The surface that this nanobody covered on its target, a SHOCT domain-containing protein, was a stretch of β-strands and loops, with a hydrophobic patch flanked by acidic side chains. Nothing here was measured; every structure and every effect on binding is a computed prediction.

Target sequence: MSRHTFVGPAGVSVAIGWDRPLETFYVQVSRPDPEDPGECDTFIWKGLEPNELTSAAAAIEIATPHAALPTDLGNTLEMDRLKTLGVSDGEYQAEMKRRLFPK

Starting nanobody: QLQLVESGGGLVQAGGSMRLSCAASGTIRRYLMGWHRQAPGKQRELVAKIFKDYPSYDDSVKGRFTISRDNTKNTVYLQMNSLKVEDTAVYYCAAAKGPDFEWAYWGQGTQVTVSS

In silico complex, binder last:
Amino acid sequence: MSRHTFVGPAGVSVAIGWDRPLETFYVQVSRPDPEDPGECDTFIWKGLEPNELTSAAAAIEIATPHAALPTDLGNTLEMDRLKTLGVSDGEYQAEMKRRLFPK
Amino acid sequence: QLQLVESGGGLVQAGGSMRLSCAASGTIRRYLMGWHRQAPGKQRELVAKIFKDYPSYDDSVKGRFTISRDNTKNTVYLQMNSLKVEDTAVYYCAAAKGPDFEWAYWGQGTQVTVSS
């Protein structure tokens, strides 16, 4: 699972990456919680479904209103996905088990 | 730390309906909430999850199960319709916090038994 973070206005943060077990890119956009300022409120979370975001461009479209993103981020994200193609099926199955049977 | 308590399980005939509840010891507003189940001799599996007002379901329960939440009562529900014998399991409520996407908090489980 890859993860790249960026900061936007007013304490907004963006996390974007590749989730190999779900075979999806993901985007999380968070802010200081308006009702509990000591906490963080993730108000956008896409990539929770298998194959929900199948291109880096789809994920970037969701993220780009919330923070300035590097112009090469799309290439970086697609390379993250390609790097996971070399991971063994056993490692993939173990990650799926961690998601389904947390400790 | 968030504590979760399931209720509503029991015995039901196939084709019947049942509603499970999960009461939380604190606010659930920020959490990804989920229902998992474990049948005897099987691995635990996620059957439904909800983030804010966006539910998601395993293919085996789509159209039959509905997850919902009431943030003012700090409660998550699982409405189970058209129950099958294969739905027999212990059902667990779980919560995932923040960006880690790990189920950090678990209930003790409630037994659902579907008889033919």

Numbering runs sequentially along each chain, with no antibody scheme. At the start, binder Leu32, Phe51 and Phe101, one from each CDR loop, gathered around target Trp45 and Leu48. Binder Arg29, Arg30, Lys52 and Lys97 formed salt bridges with the acidic stretch from target Asp33 to Asp41. Each mutant was built on the best design so far, the working design, and compared with it.

In silico, the affinity of the Phe51 to Leu mutant fell far below that of the starting design. The CDR2 ring had rested against target Thr42, Trp45 and Leu48, and with leucine no reliable binding mode emerged. The patch seemed to need a broad aromatic face.

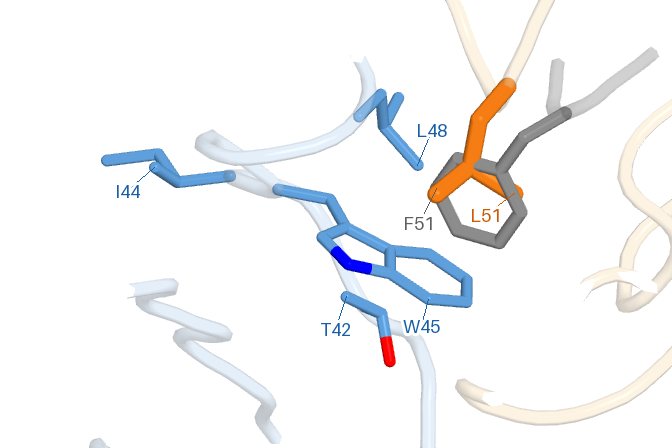
Binder Phe51 to Leu beside target Thr42, Trp45 and Leu48, with the old side chain gray, the new one orange and target residues blue. In every panel, a dashed line is a polar contact in that particular model; only those that persist from model to model count as bonds in the text.

Per the model, Gly98 to Glu probably enhanced recognition of the target. The CDR3 glycine had made no lasting contact, whereas glutamate lay against target Cys40 and hydrogen-bonded to Thr42. Binder Lys52 also gained a bond to the target's Thr42 backbone, and these additions apparently outweighed looser contact between binder Arg29 and target Glu35. Glu98 entered the working design.

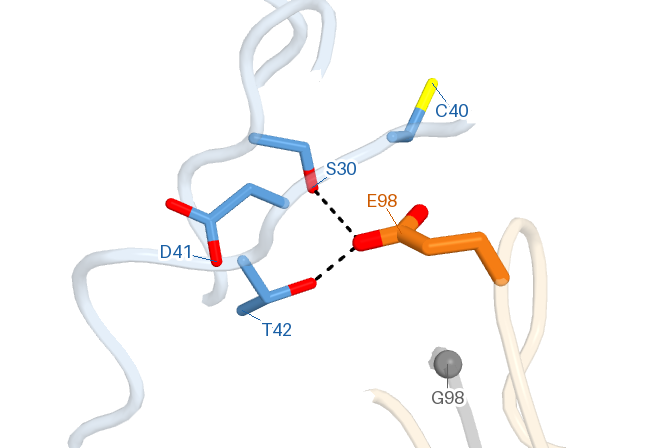
Binder Gly98 to Glu near target Cys40, Asp41 and Thr42.

Arg30 to Tyr was examined next, and predicted binding was diminished. The CDR1 tyrosine still lay along the target's acidic loop, but offered Asp33 and Asp36 neutral hydrogen bonds in place of salt bridges. Losing the charge was the likely cost, and the swap was set aside.

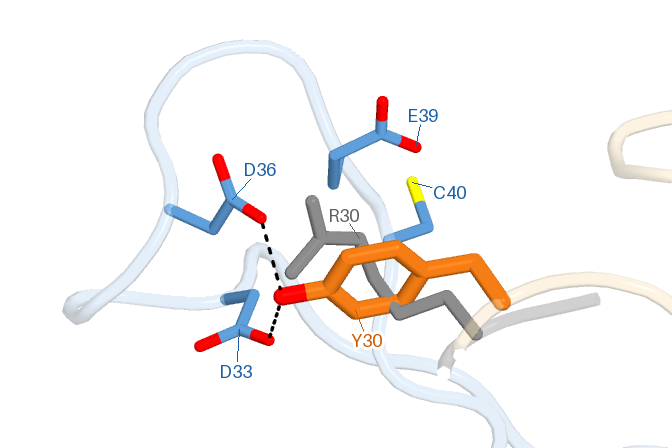
Binder Arg30 to Tyr facing target Asp33, Asp36 and Glu39.

Lys49 to Trp with Ser56 to Trp was expected to lower affinity sharply. Binder Lys49 had leaned on target Leu48 while Ser56 bonded to that residue's backbone, and the mutant could not be placed with confidence. Two indoles may have crowded this edge of the site. Neither was kept.

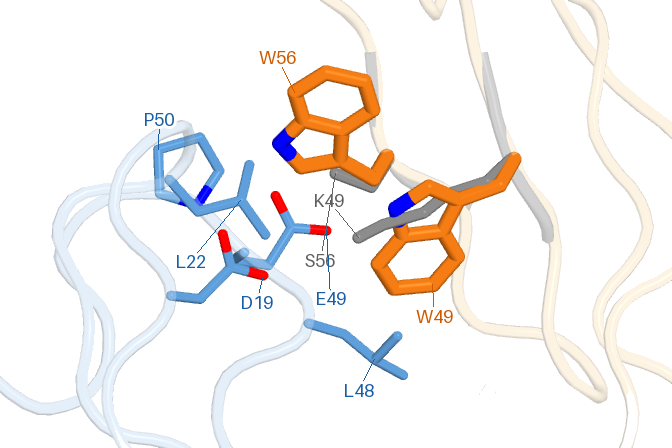
Binder Lys49 to Trp and Ser56 to Trp, laid onto the earlier pose near target Leu48, Glu49 and Pro50.

Computed against the working design, Lys52 to Tyr was strongly negative for binding. The lysine had paired with target Asp41 and bonded to the Thr42 backbone, and without it no convincing complex formed. Its flexible, charged tip appeared to do a job that a neutral ring could not, so lysine stayed.

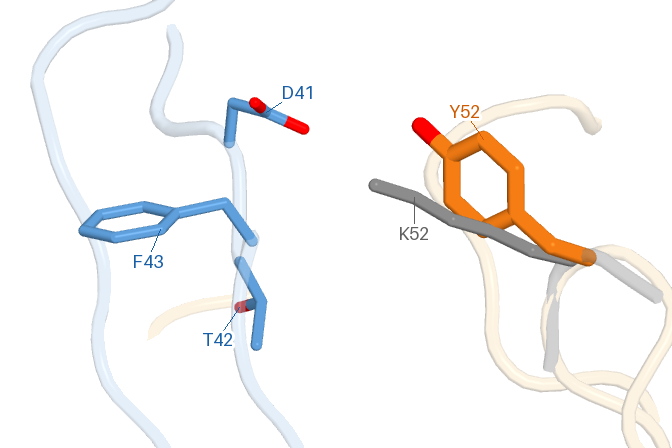
Binder Lys52 to Tyr, laid onto the earlier pose by target Asp41, Thr42 and Phe43.

With Leu32 to Val and Phe101 to Tyr, modelled affinity declined. Both positions still touched target Trp45 and now reached Leu48, while the ring traded target Gln28 for Leu22. The binder shifted, however, separating its Lys52 from the target's Thr42 backbone and its Glu98 from target Cys40. Those losses may have outweighed the new contacts, and the pair was dropped.

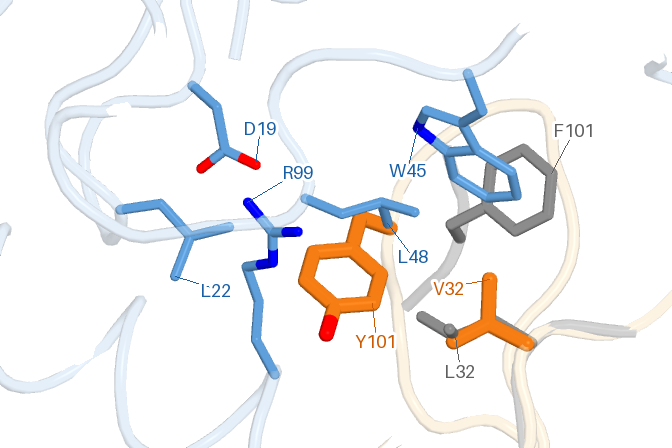
Binder Leu32 to Val and Phe101 to Tyr near target Leu22, Trp45 and Leu48, with the old binder laid onto the new pose.

According to the model, Phe51 to His with Phe101 to Val probably impaired recognition severely. Both phenylalanines had bordered target Trp45, and the mutant found no dependable fit. A more polar ring and a short branched side chain presumably covered the patch poorly, though their effects could not be separated. Both were discarded.

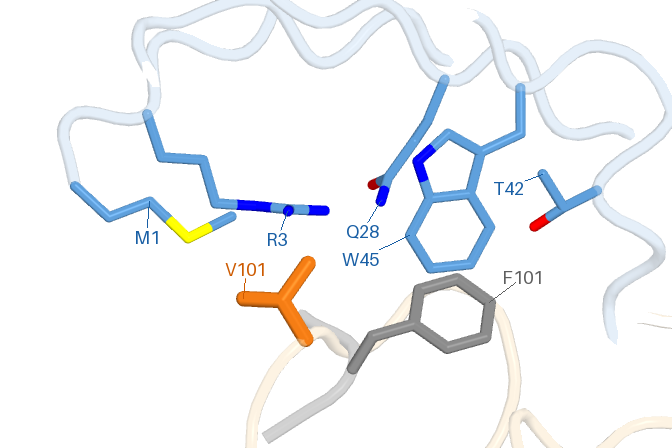
Binder Phe101 to Val, laid onto the earlier pose near target Arg3, Gln28 and Trp45.

The next mutant combined Arg30 to Tyr, Phe51 to Trp, Ala96 to Lys and Asp100 to Ala, and predicted binding was enhanced. In a shifted pose, Trp51 spanned target Thr42, Trp45 and Leu48, and Tyr30 bonded to target Asp33 and Asp36 while reaching Cys40. Lys96 only grazed target Trp45. Where Asp100 had brushed target Arg3, alanine settled against target Met1 and Asp19, bonding to the latter through its backbone.

All four swaps were carried forward, although binder Glu98 lost its hold on target Cys40 and Thr42. None could be credited individually, but since Tyr30 alone had been unfavorable, its companions presumably offset or changed its effect.

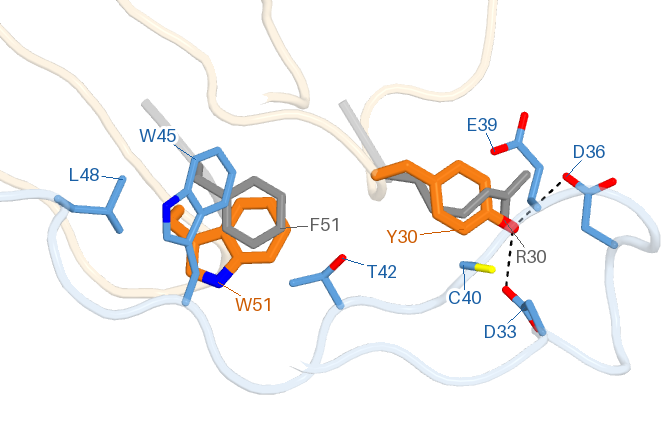
Binder Arg30 to Tyr and Phe51 to Trp with target Asp33, Asp36, Thr42, Trp45 and Leu48.

Lys49 to Trp on its own was expected to leave affinity about the same. Tryptophan preserved the lysine's contact and backbone bond with target Leu48 and also reached Pro50, to no evident benefit, so lysine remained. This tolerance cast suspicion on position 56 in the earlier double tryptophan mutant, though the background had since changed.

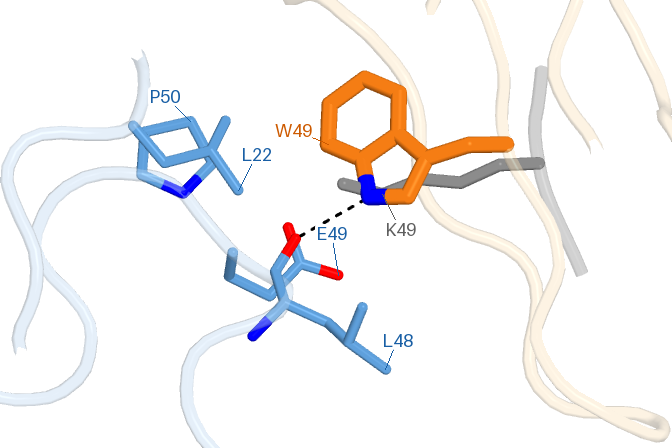
Binder Lys49 to Trp alongside target Leu48, Glu49 and Pro50.

For Arg29 to Thr, Tyr30 to Lys, Lys49 to Arg and Ser56 to Leu together, the computed outcome was heavily negative. The old residues had held both flanks of the site, with Arg29 and Tyr30 at the target's acidic loop and Lys49 and Ser56 at target Leu48 and Glu49. No trustworthy pose remained to show which loss mattered, and the set was rejected.

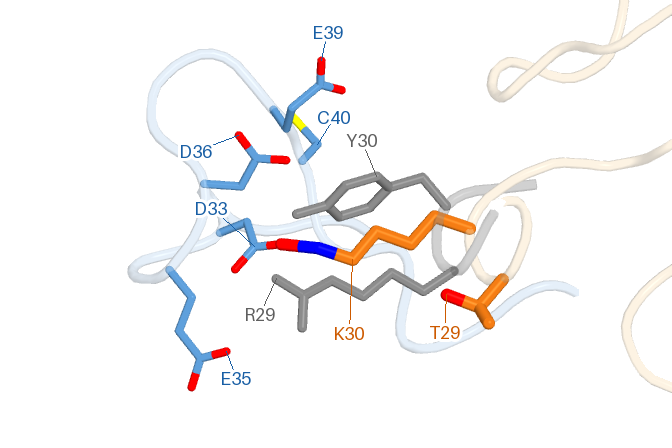
Binder Arg29 to Thr and Tyr30 to Lys by target Asp33, Glu35 and Asp36.

In silico, Ser56 to Gly with Glu98 to Asp dropped affinity far below that of the working design. Aspartate retained the salt bridge that Glu98 now made with target Arg3, but glycine lost the serine's hydrogen bond to target Glu49, which paired with binder Lys49 instead. The missing hydroxyl, a floppier CDR2 or the shorter acid could each have contributed. Neither swap was adopted.

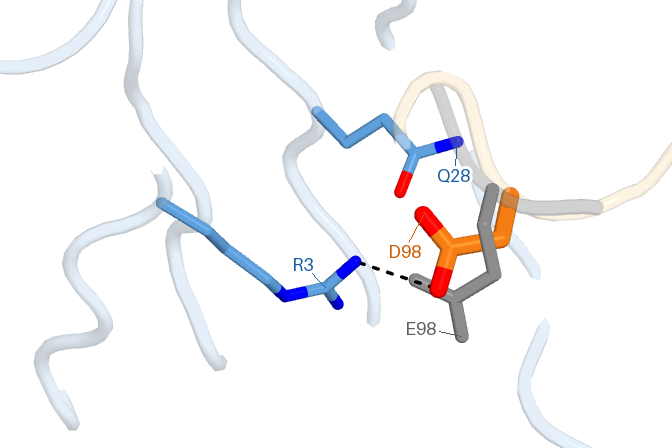
Binder Glu98 to Asp near target Arg3 and Gln28.

Per the model, Pro99 to Ala with Phe101 to Gly probably enhanced recognition greatly. Alanine kept the proline's seat against target Tyr26, Gln28 and Trp45 and added backbone hydrogen bonds to Arg3 and Gln28. Binder Ala100 now reached target Tyr26 too. Phe101 had by then lost steady contact, and glycine merely skimmed target Met1. Removing a rigid proline and an idle ring plausibly let CDR3 settle closer, and both swaps joined the working design.

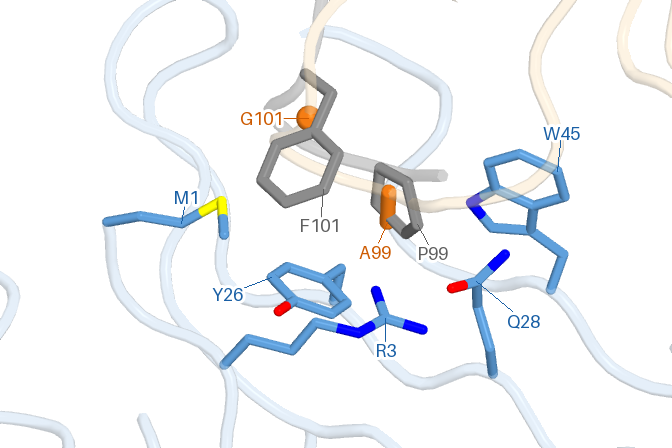
Binder Pro99 to Ala and Phe101 to Gly with target Arg3, Tyr26, Gln28 and Trp45.

When Ala100 to Asp was examined, predicted binding was greatly diminished. Aspartate gained a salt bridge with target Arg3 but left the alanine's place against target Asp19 and Tyr26, while binder Glu98 and Ala99 lost contacts with that arginine. Repulsion from target Asp19 may have displaced the loop, a cost the new ion pair did not repay. Alanine stayed.

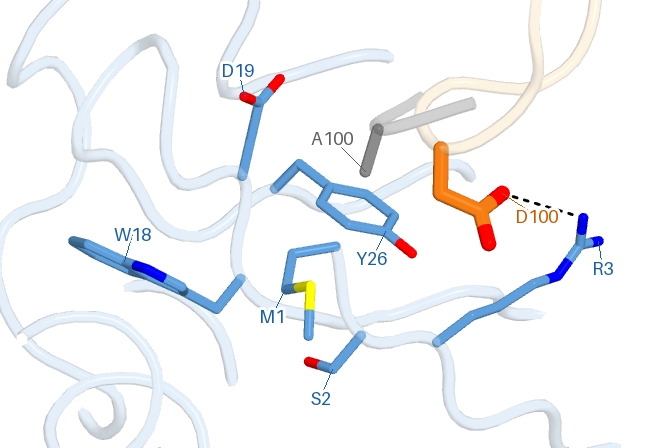
Binder Ala100 to Asp among target Arg3, Asp19 and Tyr26.

Tyr30 to Lys, Leu32 to Ile, Trp51 to Met and Ser56 to Val were together expected to lower affinity steeply. The swaps disturbed the partners of the target's acidic loop, hydrophobic patch and Glu49 at once, and no credible complex resulted. This fit a need for a large ring at binder position 51 without proving it. None was retained.

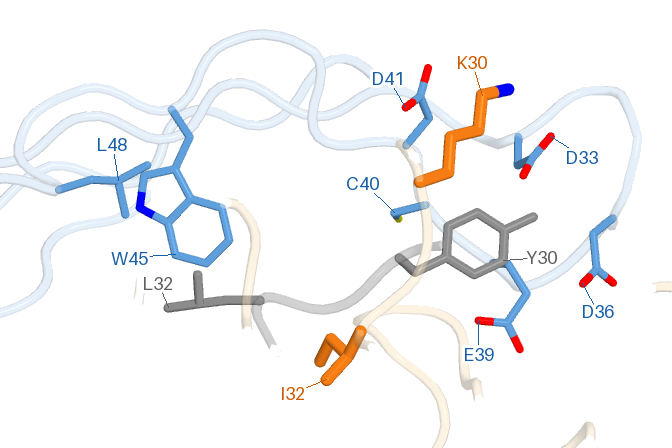
Binder Tyr30 to Lys and Leu32 to Ile near target Asp33, Asp36, Trp45 and Leu48.

Computed against the working design, Glu102 to Asp was essentially flat for binding. Neither acid engaged the target steadily, so shortening this CDR3 side chain presumably changed little. Glutamate was left in place.

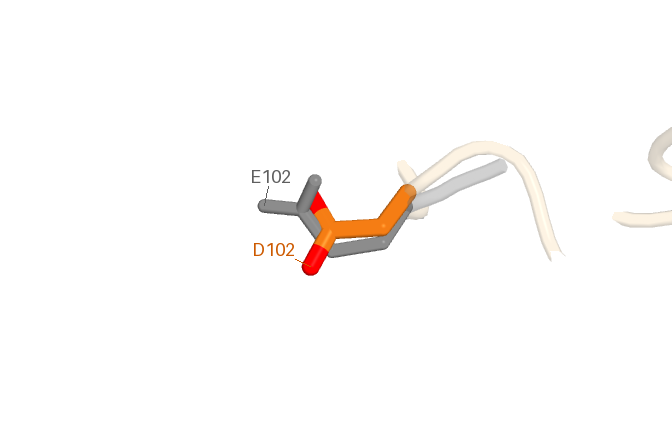
Binder Glu102 to Asp, with no target residue close enough to draw.

Modelled affinity declined with Tyr30 to Arg and Ala100 to Glu. Arginine formed salt bridges with target Asp33, Asp36 and Glu39 but no longer touched Cys40. Glutamate left target Asp19 for Met1 and Ser2, and binder Ala99 lost its backbone bond to target Arg3. The echo of the Asp100 mutant suggested that the acid was the liability, though it was not isolated. The pair was not kept.

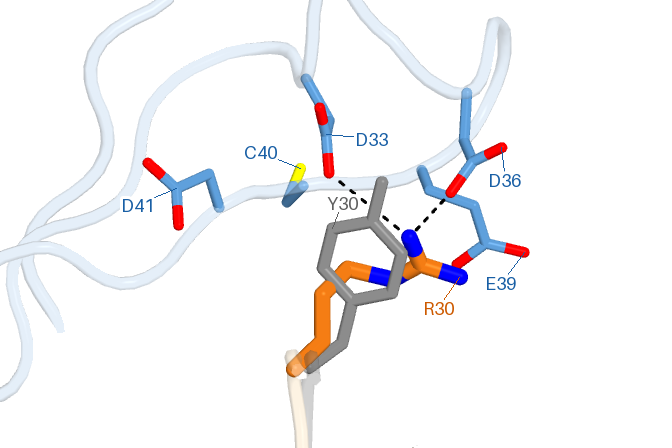
Binder Tyr30 to Arg facing target Asp33, Asp36 and Glu39.

By the model's account, Pro55 to Thr probably left recognition intact. Neither residue held a contact with the target. Nearby, binder Trp51 reached target Ile44 and binder Tyr54 engaged target Leu48, yet these additions brought no clear gain, and proline remained.

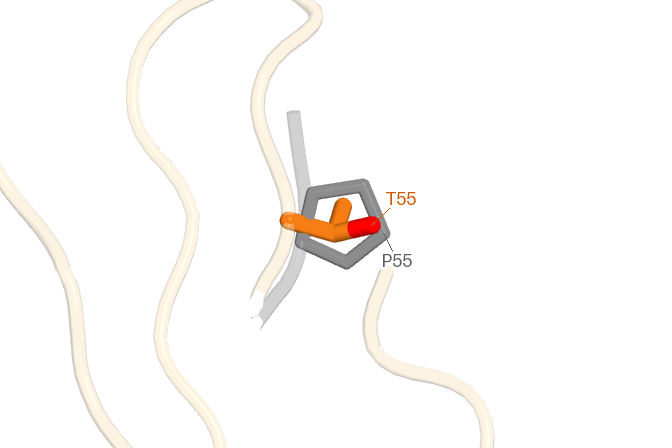
Binder Pro55 to Thr, with no target residue within drawing range.

Tyr54 to Ile, Lys96 to Ala, Ala100 to Val and Gly101 to Phe were examined together, and predicted binding was severely diminished. Positions 54 and 96 had little contact to lose. Val100 moved from target Asp19 and Tyr26 to Leu22 and Leu48, and Phe101 met target Pro21 and Leu22. Binder Ala99 let go of target Arg3 and Tyr26, and binder Lys52 of the target's Thr42 backbone. Added bulk may have pulled CDR3 from its seat, and the mutant was dropped.

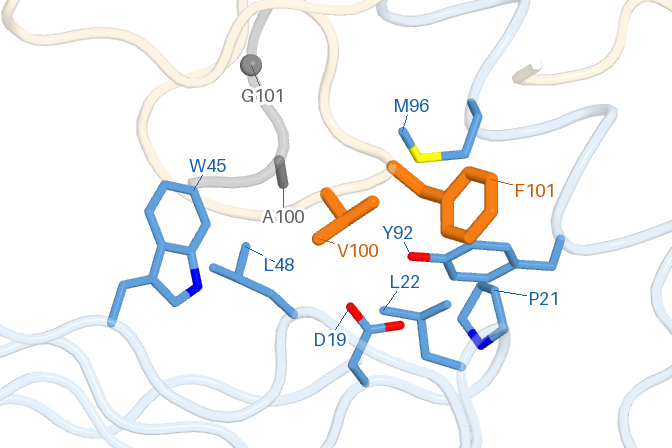
Binder Ala100 to Val and Gly101 to Phe near target Asp19, Pro21, Leu22 and Leu48.

The best design overall carried Arg30 to Tyr, Phe51 to Trp, Ala96 to Lys, Gly98 to Glu, Pro99 to Ala, Asp100 to Ala and Phe101 to Gly. It had a confidently modelled interface and was predicted to bind far better than the start.

Final nanobody: QLQLVESGGGLVQAGGSMRLSCAASGTIRYYLMGWHRQAPGKQRELVAKIWKDYPSYDDSVKGRFTISRDNTKNTVYLQMNSLKVEDTAVYYCAAKKEAAGEWAYWGQGTQVTVSS

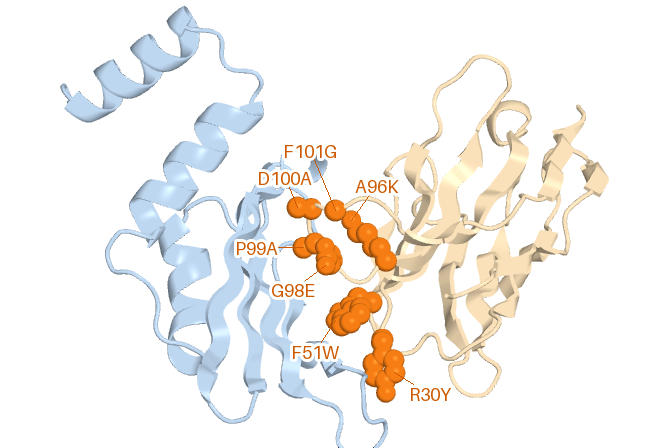
The final complex, with the target pale blue, the binder pale orange and side chains that differ from the start as orange spheres.

The predictions favored a large aromatic residue, Phe or Trp, at binder position 51, joining Leu32 over target Trp45 and Leu48. Around that core they favored polar partners for the target's acids, most clearly binder Lys52 for Asp41. Binder Arg29, Lys97 and Ser56 served target Asp33, Glu39 and Glu49, and every mutant replacing that serine fared badly, though always alongside other swaps. Position 30 suited a hydrogen-bond donor: tyrosine ended up there, but arginine won their only direct comparison.

In CDR3, the predictions favored glutamate over glycine at 98, followed by small residues at 99 to 101, which apparently let the loop lie against target Arg3, Asp19, Tyr26 and Gln28. Single swaps at binder positions 49, 55 and 102 made little difference. The changes to avoid were a smaller side chain at 51, loss of the lysine at 52, an acid at 100 and probably renewed bulk at the CDR3 tip, where extra salt bridges or hydrophobic contacts did not make up for unseating the loop.